A helical minibinder against fumarate hydratase

The binder covers a largely nonpolar helical surface, bordered by loops and lysine side chains, on fumarate hydratase from Enterobacterales. The target chain shown may be only one domain of the protein.

Target sequence: MSYRKTNIPEEIQAAVGYAVSLLLEAGKPIHMHEITALLQQHAEQASDESLKNHLLHAIRLIADKMN

Starting binder, 82 residues: SVEILRRILNEDKAKMDQALREAEADPRVSEENKRAARGHAREFYDAVREVNENAGISRRAAHALAIKAAVNFVTFILILSQ

The two are predicted to dock like this:
Amino acid sequence: MSYRKTNIPEEIQAAVGYAVSLLLEAGKPIHMHEITALLQQHAEQASDESLKNHLLHAIRLIADKMN
Amino acid sequence: SVEILRRILNEDKAKMDQALREAEADPRVSEENKRAARGHAREFYDAVREVNENAGISRRAAHALAIKAAVNFVTFILILSQ
């Protein structure tokens, strides 16, 4: 898949993978609320408005489904 | 520790089981999205099975599998939410 045409899943997958790796390095459990908190930080720091909106949308969907 | 990781992954597996049943029964989810979601669910289940079945699994290998499981579970949720 082209990164530009369908990059939402790959970008989100990379962000989740990075968040989980940070939690594991810190010795923290990988609960979904920890992942969404790190994604929120990522979204707040994003300069690309499209990436930011995709991350915020993903965070809402994950939070709704997981609790 | 690896045992704590196993507990977390098995909790997520129960959530995946339920979410997959709901998606398969939902006529509003396109067949294309069901197929994509099944692929991610399979990757998730494979990772969880590997952590559960390898009693001597290294911490590094368990961490890599946990990342794979989490990424696929999140991607599964996102596909079904579109």

Binder helix 3 lies against the target's helices, while helix 1 reaches the target's P29 to H31 loop and M66. Every structure and outcome here comes from computational prediction, with nothing measured in the laboratory. Each variant is made from, and compared with, the best design so far, called the template. Edited positions always belong to the binder.

1. The edits are I to D at position 8, where helix 1 rests on target P29, I30 and H31, and T to A at position 75, where helix 3 grazes target Q13. Predicted binding is reduced, and the starting design remains the template. No reliable complex emerges. Lost nonpolar contact with the loop may contribute, but either edit could be responsible.

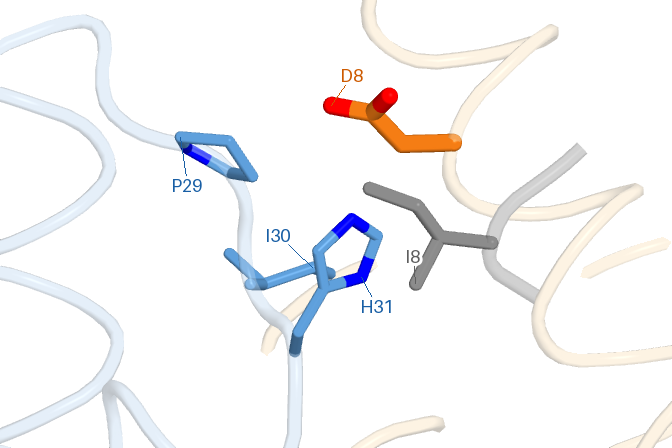
I to D at position 8, with the old side chain gray, the new one orange, and target P29, I30 and H31 blue. Throughout, dashed lines are the polar contacts of just the one model drawn; the text counts only contacts that most of the models share.

2. In helix 3, H to R at position 63 replaces a contact with target L24, and I to V at position 77 shortens a side chain lying against target K65 and M66. The variant is a poorer predicted binder and is set aside. Its placement is uncertain; added charge beside leucine and thinner packing are both plausible costs.

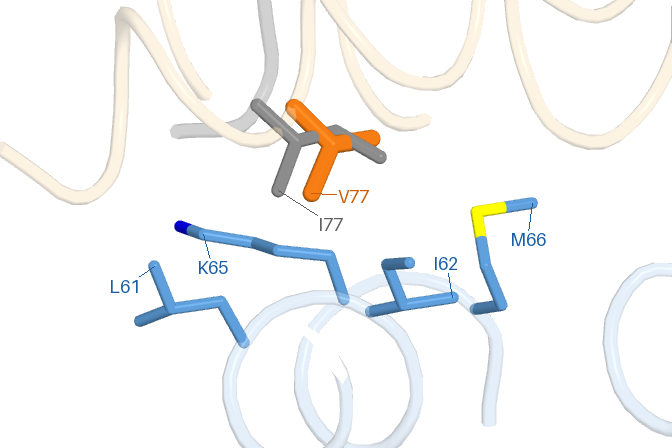
I to V at position 77, with target L61, I62, K65 and M66.

3. I to Q at position 4 in helix 1 accompanies L to I at position 80 in helix 3. Neither original residue touches the target consistently. The pair is predicted to be beneficial and enters the template. Binder I80 now meets target K65, perhaps suiting the lysine's hydrocarbon stem. Binder Q4 makes no lasting contact, though an indirect contribution remains possible.

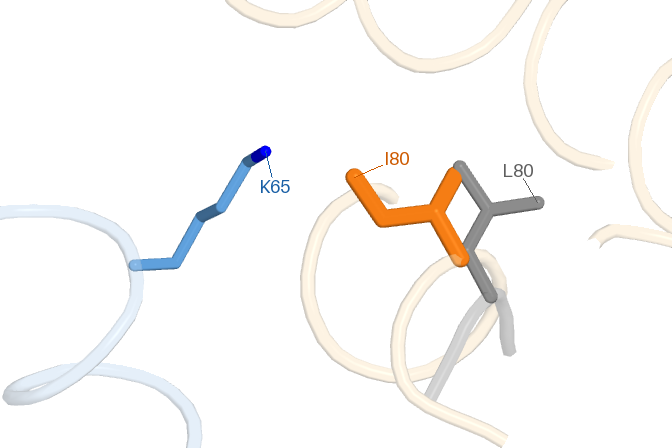
L to I at position 80, with target K65.

4. This variant combines I to Q at position 8, against the target's P29 to H31 loop, with H to R at position 63, against target L24. Predicted binding is greatly reduced, so the template stands. The binder cannot be placed reliably, possibly because long, polar side chains disturb two packing sites at once.

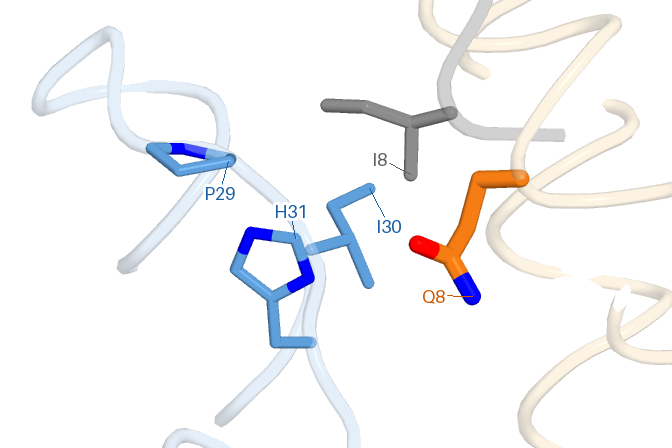
I to Q at position 8, with target P29, I30 and H31.

5. H to L at position 63 and I to Y at position 80 alter the helix 3 contacts with target L24 and K65, respectively. The result is a much poorer predicted binder and is dropped. There is no dependable structure to explain why. Leucine beside leucine looks chemically reasonable, but its effect cannot be separated from that of the bulky tyrosine.

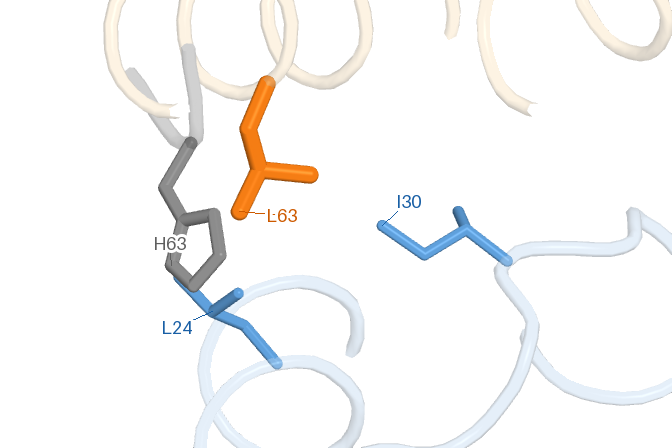
H to L at position 63, with target L24 and I30.

6. A to W at position 66 enlarges a helix 3 residue that just reaches target V20 and I30, while I to Y at position 80 again changes the contact with target K65. Together they are predicted to be strongly deleterious, and neither is kept. The bound arrangement is unresolved. Tryptophan may crowd the interface, although the tyrosine shared with the previous variant is also suspect.

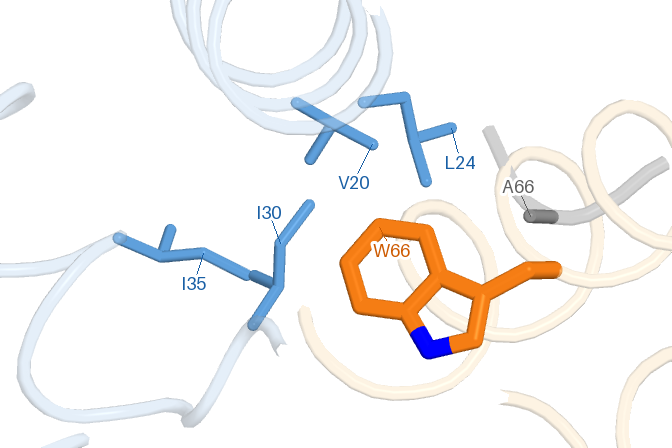
A to W at position 66, with target V20, L24, I30 and I35.

7. The sole edit is V to L at position 74, where helix 3 nestles among target V16, M32 and I62. Predicted binding is sharply reduced, and valine stays. No convincing complex forms in the model. Since both side chains are nonpolar, the likely issue is shape, with compact valine fitting better than the longer leucine.

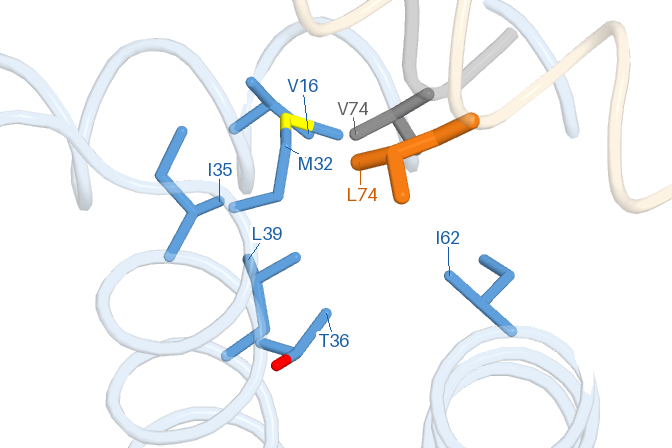
V to L at position 74, with target V16, M32, I35 and I62.

8. D to S at position 26, in a loop, is paired with I to L at position 79, in helix 3. Both old residues lack a persistent target contact. This is a better predicted binder and becomes the template. Binder L79 now lies against target I8, while binder S26 has no steady partner. Leucine's different branching may help it reach this nonpolar side chain, but neither edit is tested alone.

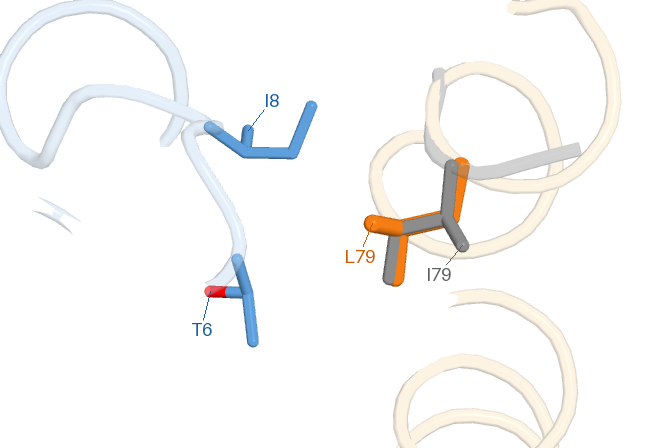
I to L at position 79, with target T6 and I8.

9. A to P at position 55 changes a loop residue with no regular target partner, and T to A at position 75 trims one that now rests on target I8. Predicted binding is reduced, and both edits are discarded. Binder A75 only brushes target I8, although binder N33 and L78 gain contacts with target Y3, and binder A36 with target K5. Lost packing or a proline-stiffened loop may outweigh these additions.

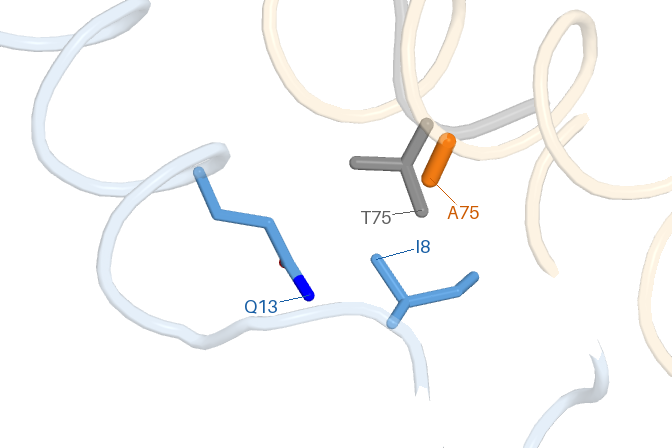
T to A at position 75, with target I8 and Q13.

10. Helix 1 receives I to Y at position 8, which contacts target P29 and I30, and E to Y at position 22, which forms a salt bridge with target K65. The combination is predicted to be highly deleterious and is not retained. With no trustworthy placement, crowding at the loop and loss of the charge pair are only candidate explanations.

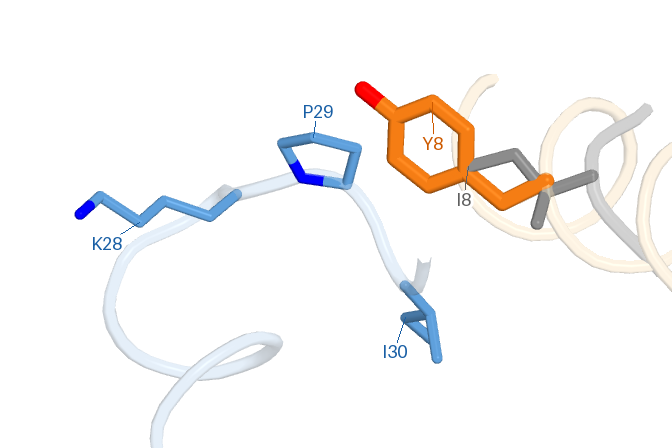
I to Y at position 8, with target K28, P29 and I30.

11. A to L at position 19 extends a helix 1 residue that lightly touches target K65. Predicted binding is greatly improved, and this variant becomes the template. Binder L19 packs against that lysine, whose salt bridge to binder E22 disappears. Binder N33 hydrogen bonds to the backbone of target Y3, and binder A36 and L78 meet target K5 and Y3, respectively. Those distant contacts also appear in the poorer variant 9, so covering the lysine's stem is the likelier explanation.

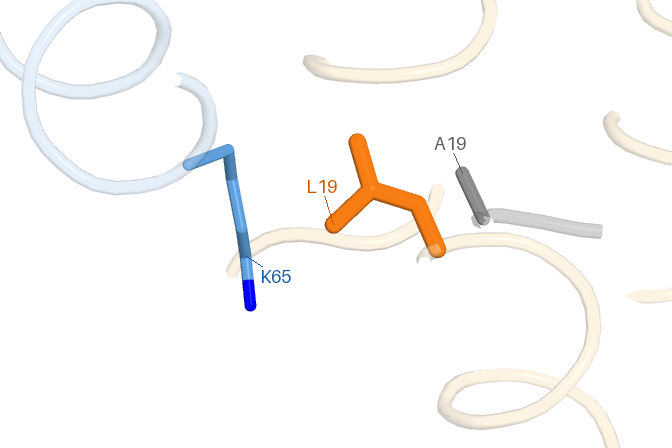
A to L at position 19, with target K65.

12. The edits are H to W at position 63, beside target L24, and I to W at position 67, over target V20, S21 and L24. The variant is a far poorer predicted binder, leaving the template in place. Both rings touch target L24, and binder W67 hydrogen bonds to target S21 and the G17 backbone. However, binder V71 loses target Q13 and V16, suggesting that the added bulk shifts helix 3.

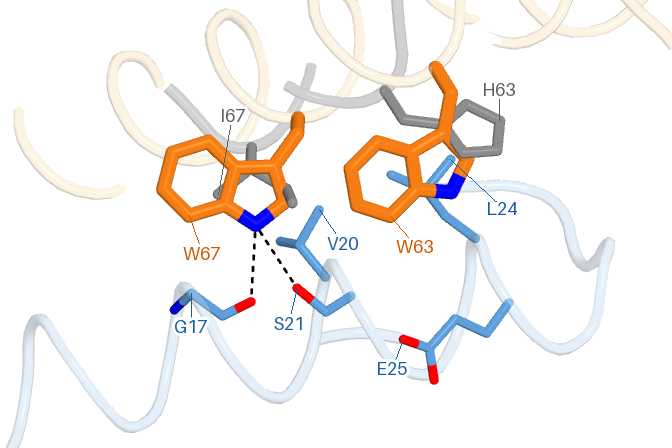
I to W at position 67 and H to W at position 63, with target G17, V20, S21 and L24.

13. I to D at position 8, on the target's P29 to H31 loop, now comes with T to V at position 75, which skims target I8 and Q13. Predicted binding is essentially unchanged, and the template is kept. Binder D8 preserves the loop contacts and hydrogen bonds to the backbone of target I30, while binder V75 settles against target Q13. The contrast with variant 1 may reflect the different template or the different partner edit.

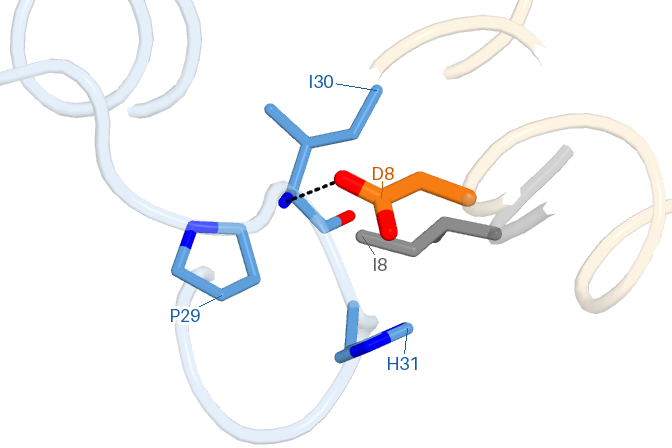
I to D at position 8, with target P29, I30 and H31.

14. K to D at position 15 reverses the charge of a helix 1 residue that touches target M66 and hydrogen bonds to the backbone of target K65. H to V at position 63 alters the contact with target L24. Predicted binding is severely reduced, and neither edit carries forward. The complex is poorly defined, but aspartate lacks lysine's reach and hydrogen bond donor, which may account for some of the loss.

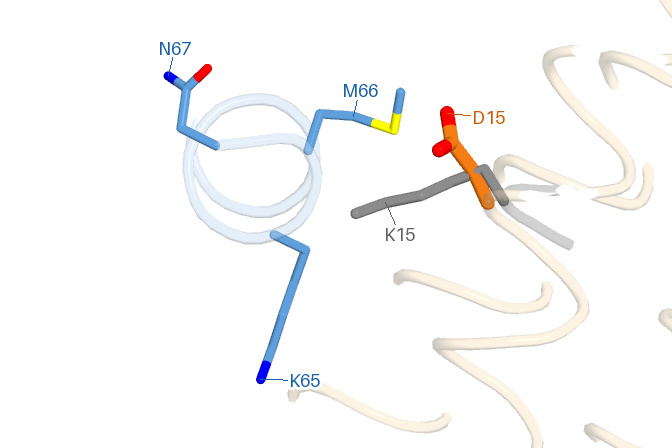
K to D at position 15, with target K65, M66 and N67.

15. N to K at position 33 replaces the helix 2 residue bonded to the backbone of target Y3, and V to F at position 74 puts a ring among target V16, M32 and I62. The pair is predicted to be deleterious and is left behind. Binder F74 additionally reaches target I35, T36 and L39, but binder K33 has no stable partner. Binder L19, A36 and L78 lose target K65, K5 and Y3, respectively, so the extra central packing may come at the expense of the edges.

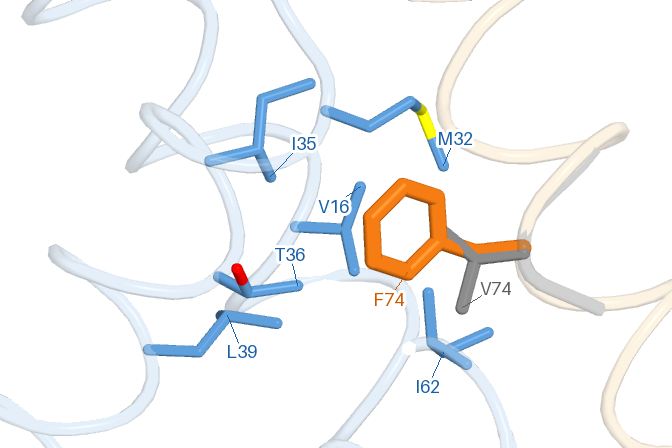
V to F at position 74, with target V16, M32, I35, T36, L39 and I62.

16. H to L at position 63, against target L24, joins S to A at position 81, in the binder's tail against target L61. This is a much poorer predicted binder, and the template holds. Both new residues keep those partners, yet binder L5, I8 and V71 lose target I30, H31 and Q13, respectively. The local contacts do not explain this wider loosening.

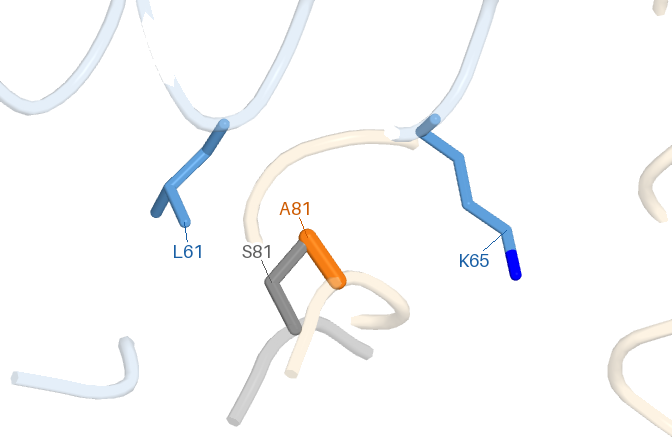
S to A at position 81, with target L61 and K65.

The best design overall is variant 11, a far better predicted binder than the start, with a confidently modelled interface. It carries I to Q at position 4, A to L at position 19, D to S at position 26, I to L at position 79 and L to I at position 80.

Final sequence: SVEQLRRILNEDKAKMDQLLREAEASPRVSEENKRAARGHAREFYDAVREVNENAGISRRAAHALAIKAAVNFVTFILLISQ

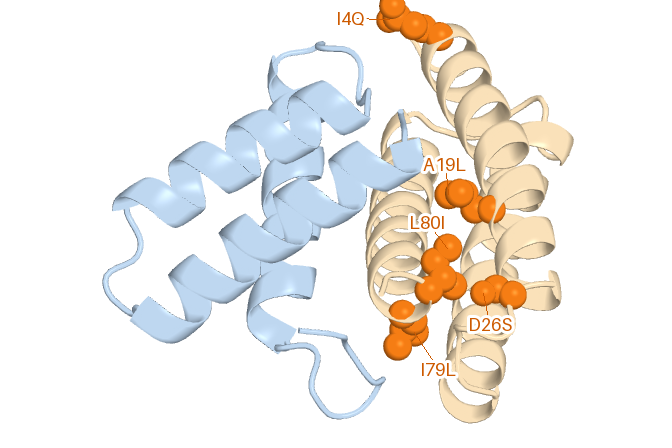
The final complex, with the target pale blue, the binder pale orange, and side chains that differ from the start as orange spheres.

For this target, the predictions favor a closely fitted nonpolar face on helix 3. Binder I67, V71, F73, V74, I77 and L78 cover the target surface around V16, V20, M32, L61 and I62, with valine preferred to leucine at position 74. At the edges they favor leucine at position 19 against target K65, the only gain traced to a single edit. Leucine at 79 and isoleucine at 80 are also favored, each as part of a pair.

Binder L5 and I8 cover the loop around target I30, although aspartate at position 8 is tolerated in one setting. Binder K15, N33 and H40 supply hydrogen bonds to target K65, Y3 and K5, respectively. Histidine is the safest choice at position 63, since every variant replacing it is a poorer predicted binder, though each also carries another edit.

The predictions disfavor the variants with new aromatic bulk at positions 8, 66, 67, 74 or 80, or a negative charge at 15, again on the evidence of paired edits. They favor added contact that leaves helix 3 seated as it is, because a new hydrogen bond or a larger side chain can cost more packing elsewhere than it supplies.